Researcher: The target is the Cupin 2 conserved barrel domain protein from Chloroflexales: MNIEEVLHKVQHDGPATSINSEQLNVNLLHLSQGASIPQHINDELDVLFVVIQGTCKLFVDNQTTVLRTGMAAVVPAGRVRALRCTIGPLVYLTCHRRRAPLMPKIPERN

The starting nanobody, numbered sequentially, is: QVQLQESGGGLVQPGGSLRLSCAASGTTYGLNTMGWYRQAPGKERELVASIFDGGAMFYAESVEGRFTISRDNVKNTLYLQMNSLKPEDTAMYYCRDFGSNSWGQGTQVTVSS

The two are predicted to dock like this:
């Protein structure tokens, strides 16, 4: 993957491309200023975030971290997270281990 | 090599609904991020909705609240439920698997009175 080539072609927010292997999921994402990835949980795996370009706020539970170019963070499994681009364009990578096919999240069963 | 096949497009009146399906087959090592794109005549292809390998979902502003992406992991099928359709939603809709960078052939959605 050539990140510069991908960024030249990307015009829309959201996932731009992925590099996946047997053991790793790697996603490259693009967000315009003000765009967000909504609140969600990864309950199985830690996720590495690496900012390639721009600045974002990474929300983890009740904490906020500002990440800018060259900064990285790991969000542990089970934490509620969201992300907002504060200085666009934001380009960042996420990386985590491959998981087995996911079951849809279902209300708790008794 | 992942093969993608869309279905469910058609002609519908404004305010109507359609559900698109994208059947995936081929070798995979697990779940990949997937998405729906659309391309209207004379316009560039745009990402409409995506579902990350972890299940998080992203929607373009123009469709948020009207479209719902989902995935059946047992059937390896991606869905796009499209409600409250508008003439502006008229386009060829494509399924993409980001992990393999595979695209389907597309399914036409036409919204007109």

Modeller: All structures and binding changes here are computed predictions, not observations.

Researcher: The first step combines F52Y and G55A in CDR2 with G99A in CDR3. Is this variant a weaker or stronger partner for the target?

Modeller: Much stronger, it is predicted, so it becomes the template. Y52 keeps phenylalanine's contacts with target P15, L29 and I37. A55 reaches target N42, where glycine had no lasting contact, and A99 rests against target S18 and N20, which glycine only grazed. The added methyl groups may fill small gaps, but the pose also shifts, so no single swap earns the credit.

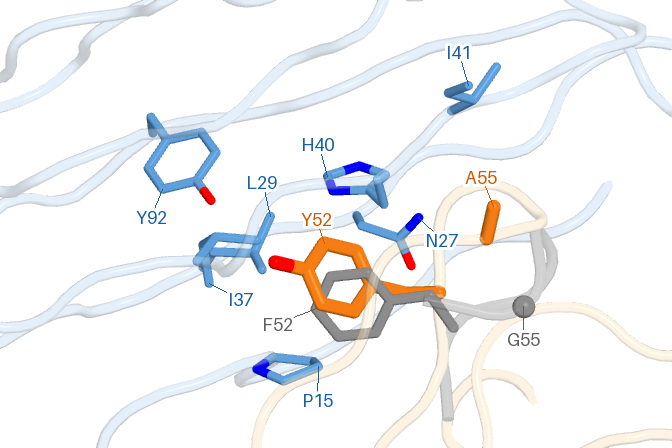
F52Y and G55A near target P15, L29, I37 and H40, with old side chains gray, new ones orange and target residues blue. Dashes in these pictures mark polar contacts in a single prediction; some don't hold up in repeat predictions, and the text doesn't count them.

Researcher: Does F58Q in CDR2, with F98M and A99T, tend to improve or spoil binding?

Modeller: It tends to spoil it in the prediction. Q58 hydrogen-bonds to the backbone of target S36 but gives up the ring's packing on target L31 and I37. M98 keeps target P15 and loses A16, while T99 gains a hydrogen bond to target S18. The new polar contacts may not repay the lost hydrophobic ones.

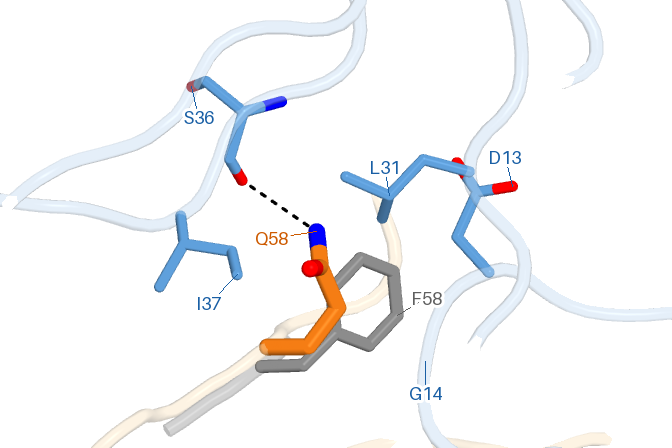
F58Q beside target D13, G14, L31, S36 and I37.

Researcher: How do N32D and T33M in CDR1, together with F98W, stack up against the template?

Modeller: Roughly level in predicted binding, so the template stays. Position 32 trades a hydrogen bond to target N20 for bonds to N27 and H96. M33 loses threonine's bond to target N27 but spreads across P15, T17, S18 and N27. W98 keeps target P15 and exchanges A16 for T17. Gains and losses may cancel.

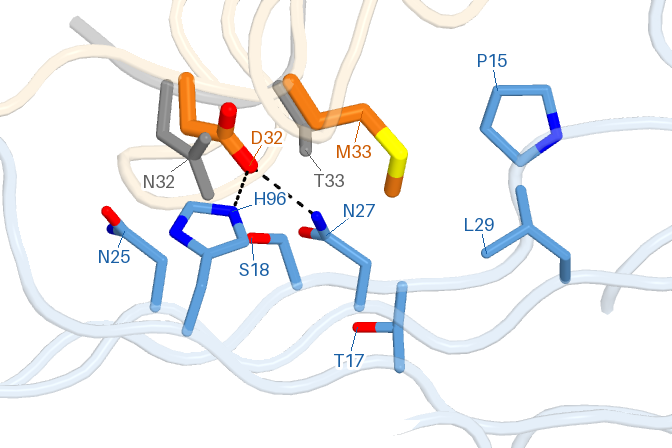
T33M and N32D among target P15, S18, N25, N27 and H96.

Researcher: Would G30R and N32D in CDR1, plus A99S, strengthen the binder's grip?

Modeller: Yes, predicted binding strengthens, and all three enter the template. Where glycine hardly touched the target, R30 forms a salt bridge with E44 and lies against R99 and L102, despite sharing R99's positive charge. D32 gives up its bond to target N20 and pairs with target R98, while S99 adds a hydrogen bond to N20. Complementary charges plausibly help, though the swaps aren't separated.

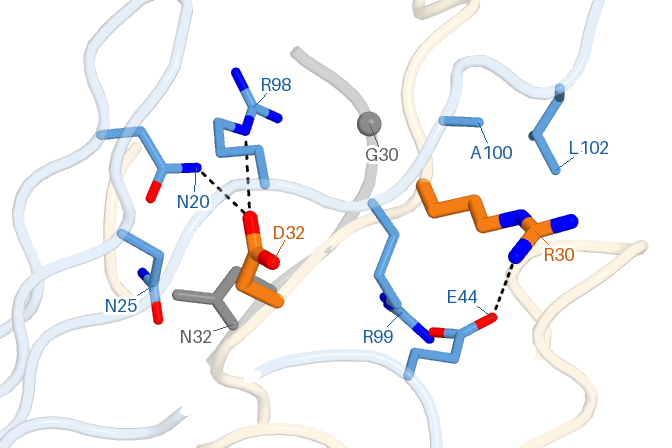
N32D and G30R near target N20, E44, R98, R99 and L102.

Researcher: Is the variant with D32F, S99R and, in CDR2, D53Y a weaker or stronger partner?

Modeller: Far weaker, the prediction suggests. No reliable pose emerges, so the new contacts are unknown. In the template, D32 pairs with target R98, D53 hydrogen-bonds to target N27 and T94, and S99 to target N20. Putting bulky side chains at all three small polar positions probably disrupts that fit.

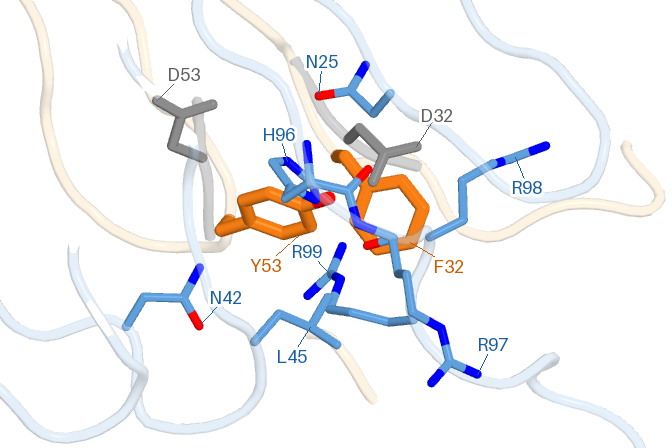
D53Y and D32F laid onto the earlier design's pose, near target N25, H96, R98 and R99.

Researcher: Do T28V, Y29W and D32Y, all in CDR1, tend to improve or spoil binding?

Modeller: They are predicted to spoil it badly. Position 28 loses its backbone hydrogen bond with target L102, and W29 keeps target R98 but leaves P101. Y32 touches target N20 in place of aspartate's contact with N25 and salt bridge to R98. The loop appears to lose several anchors at once.

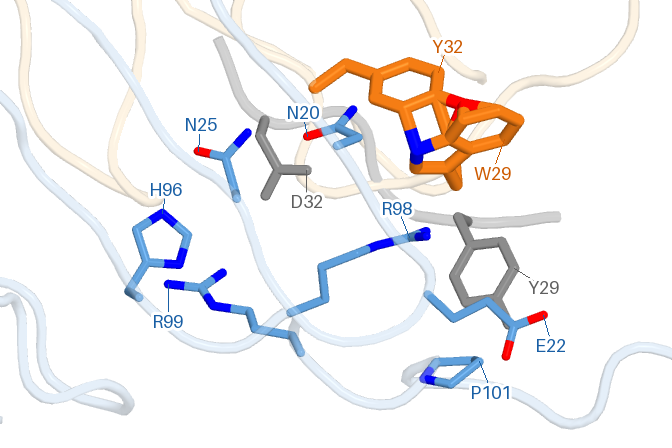
D32Y and Y29W near target N20, N25, R98 and P101.

Researcher: How does Y52F alone, restoring the original residue, compare with the template?

Modeller: It comes out ahead in predicted binding and is carried forward. Both rings sit against target P15, L29 and I37. The tyrosine's hydrogen bond to target Y92 disappears, while binder Y29 gains one to target E22. I infer that this hydrophobic patch prefers a plain ring, since a hydroxyl must shed water to enter it.

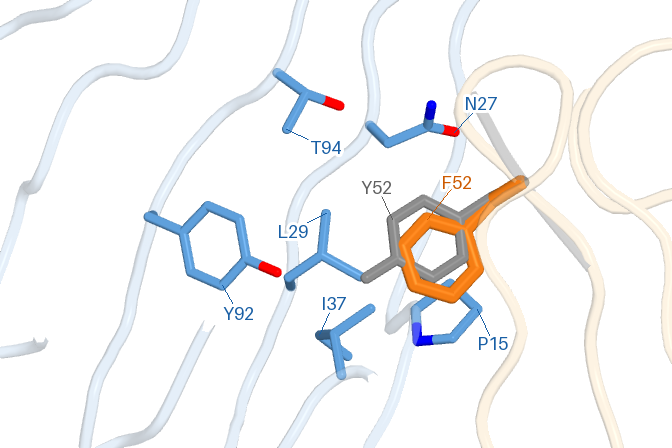
Y52F against target P15, L29, I37 and Y92.

Researcher: Would D32S, F58H and F98W strengthen the grip?

Modeller: No, the modelled grip weakens. S32 still touches target N25 but lacks aspartate's bond to N20 and salt bridge to R98. The more polar H58 keeps target D13 and I37 but loses G14, L31 and S36. W98 adds a hydrogen bond to the backbone of target P15, apparently too little to compensate.

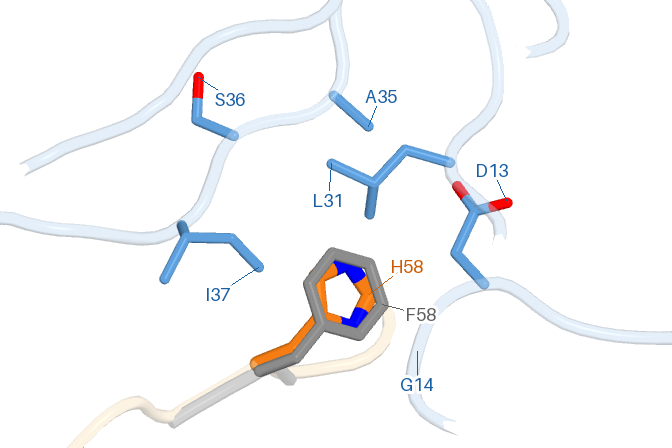
F58H beside target D13, G14, L31, S36 and I37.

Researcher: Is the D53N variant a weaker or stronger partner?

Modeller: Apparently neither, as predicted, so aspartate stays. The similarly shaped asparagine keeps the hydrogen bonds to target T94 and N42, the latter through its own backbone, and bonds to H96 instead of N27. Nearby, binder D32 loses its salt bridge to target R98 but also bonds to H96. Position 53 seems to depend more on size and polarity than on charge.

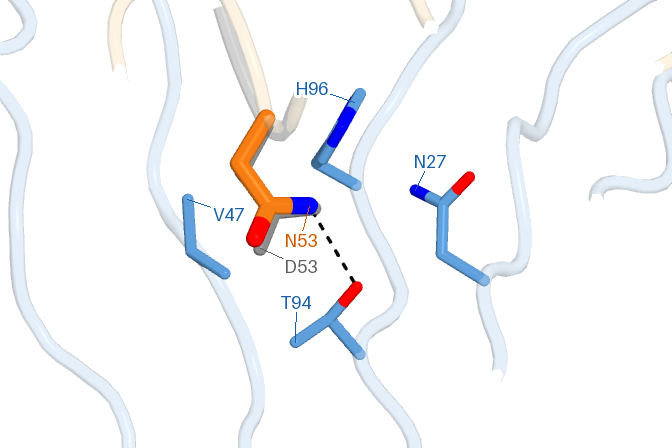
D53N among target N27, V47, T94 and H96.

Researcher: Does T33L tend to improve or spoil binding?

Modeller: It tends to spoil it, computationally. Leucine lies against target P15, S18 and N27 but cannot make threonine's hydrogen bonds to S18 and N27. Losing those probably costs something, although the earlier variant with methionine stayed level. That more flexible side chain, or the swaps accompanying it, may have compensated.

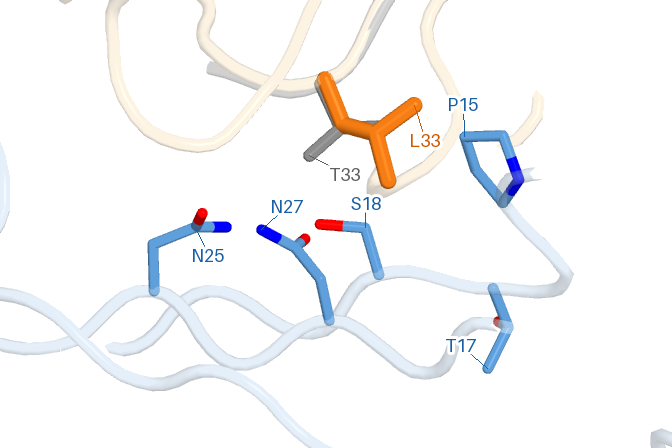
T33L near target P15, S18 and N27.

Researcher: Where does D53F stand against the template?

Modeller: Far behind in predicted binding. The ring settles against target L45, H96 and R99, abandoning the hydrogen bonds to N27, T94 and N42. Binder D32 also loses its links to target N20 and R98. Since asparagine is tolerated, the likely problem is a large nonpolar group at a compact polar site, which also fits the variant containing D53Y.

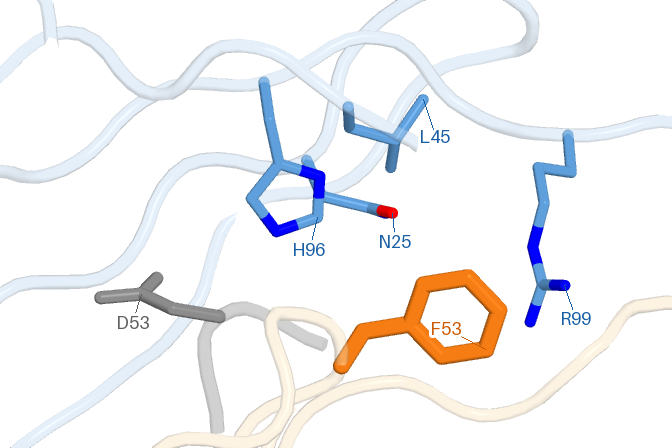
D53F near target N25, L45, H96 and R99, with the old binder laid onto the new pose.

Researcher: Would T33N, with R96V and S99Y in CDR3, strengthen the grip?

Modeller: No, it is expected to weaken sharply. N33 keeps the hydrogen bonds to target S18 and N27 but no longer packs against P15. Position 96 loses only a glancing contact with target A16. Y99 leaves target S18 and I19 and bonds to R98 instead of N20, while binder D32 loses target N20 and N25. Tyrosine may crowd this corner, but its share of the loss is uncertain.

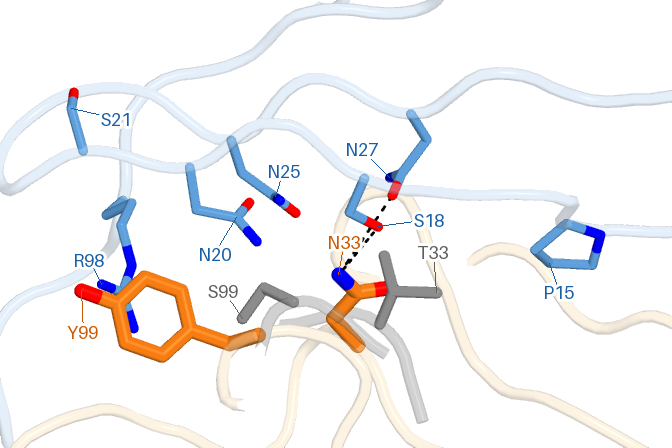
S99Y and T33N near target P15, S18, N20, N27 and R98.

Researcher: Does F98W by itself make a weaker or stronger partner?

Modeller: Neither, it appears from the prediction, and phenylalanine stays. Tryptophan keeps target P15, hydrogen-bonds to its backbone, and covers T17 and S18 instead of A16. Small contacts made by binder F58 and S99 drop away. Either ring seems to serve, which suggests that the loss in the step with D32S and F58H came from one or both of those swaps.

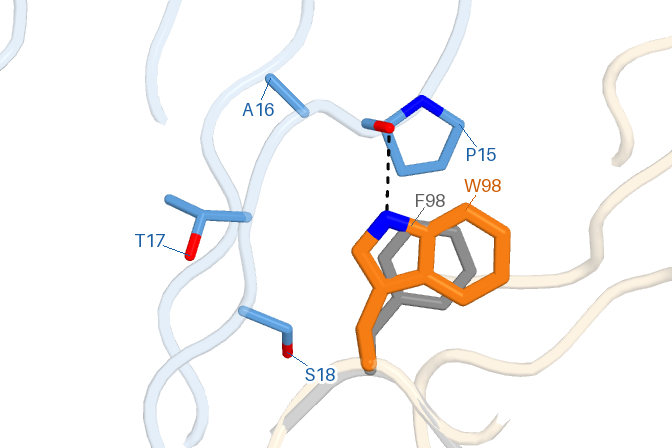
F98W over target P15, A16, T17 and S18.

Researcher: Does T33Y tend to improve or spoil binding?

Modeller: It spoils predicted binding severely. Tyrosine touches target P15 and bonds to its backbone, but threonine's bonds to S18 and N27 are gone. Neighbouring binder D32 also loses target N20 and N25. The rigid ring probably cannot fit where threonine sits without unsettling the loop.

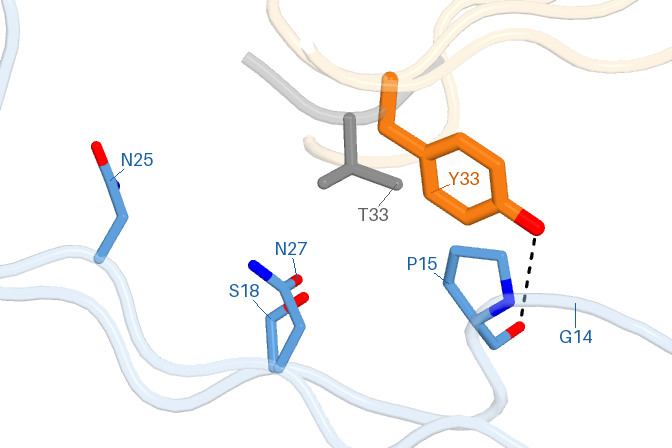
T33Y near target P15, S18, N25 and N27.

Researcher: How does T33Y stack up when combined with G54E and F58Y in CDR2?

Modeller: Far behind the template in the prediction, with a shifted pose. Y33 touches only target N27, E54 loses glycine's backbone bond to target R99, and Y58 keeps just target D13 from phenylalanine's broad patch. Binder D32 and D53 form salt bridges to target R99 without rescuing it. T33Y alone already causes a large drop, so the other swaps are hard to judge.

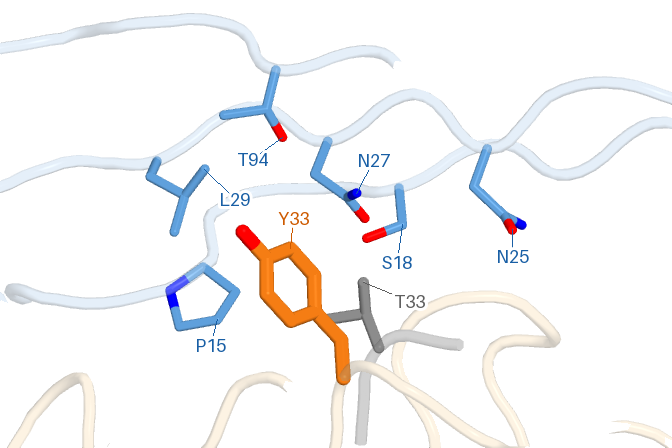
T33Y in this combination, near target P15, S18, N27 and L29.

Researcher: Would F52M strengthen the grip?

Modeller: No, the computed grip weakens. Methionine keeps target P15 and L29 but misses I37, and binder Y29 and D32 lose their hydrogen bonds to target E22 and N20. Being hydrophobic seems insufficient here; the flat ring probably spans the patch better.

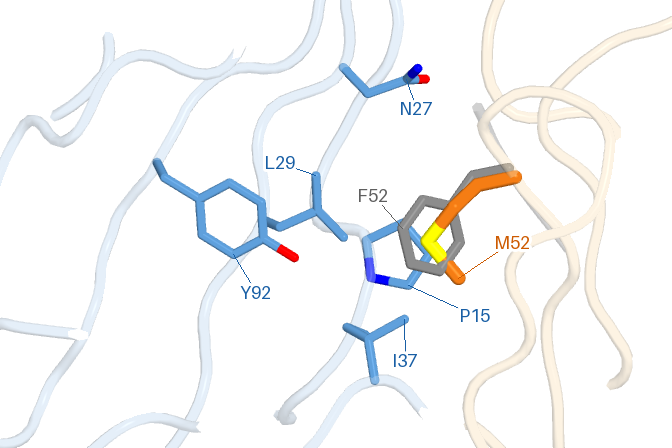
F52M beside target P15, L29 and I37.

Researcher: Which design is best overall?

Modeller: The template from the Y52F step, predicted to bind far better than the start, with a confidently modelled interface. Its net swaps are G30R, N32D, G55A and G99S: QVQLQESGGGLVQPGGSLRLSCAASGTTYRLDTMGWYRQAPGKERELVASIFDGAAMFYAESVEGRFTISRDNVKNTLYLQMNSLKPEDTAMYYCRDFSSNSWGQGTQVTVSS

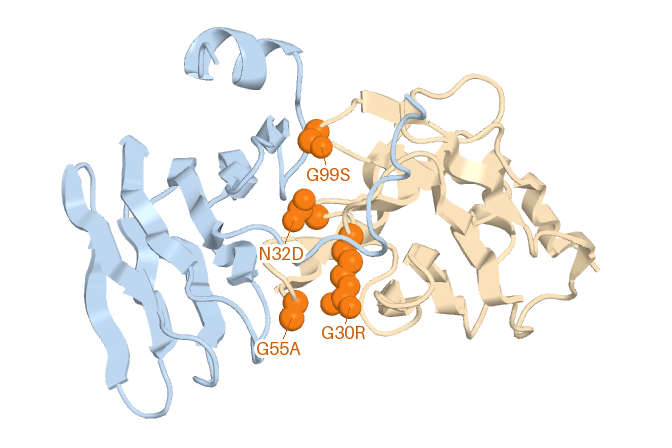
The whole final complex, with the target pale blue, the binder pale orange and side chains that differ from the start as orange spheres.

Researcher: What does this target want from a binder?

Modeller: The predictions favor aromatic rings around a compact polar centre. Phenylalanine suits binder position 52, against target P15, L29 and I37, and probably 58, against target G14, L31 and I37. Either phenylalanine or tryptophan serves at 98, over target P15.

In the centre, they favor threonine at 33, bonding to target S18 and N27, and aspartate or asparagine at 53, by target T94 and H96. Binder D32 facing target R98, S99 facing target N20, R30 along target R99 and L102, and A55 all arrive in combinations, so their individual value is less certain.

The swaps to avoid are tyrosine or leucine at 33, phenylalanine at 53, and methionine or tyrosine at 52. Bulky residues at 32 and 99 and more polar ones at 58 also look unfavorable, though only in combinations. An added hydrogen bond or salt bridge is no guarantee of better predicted binding, especially when existing contacts give way.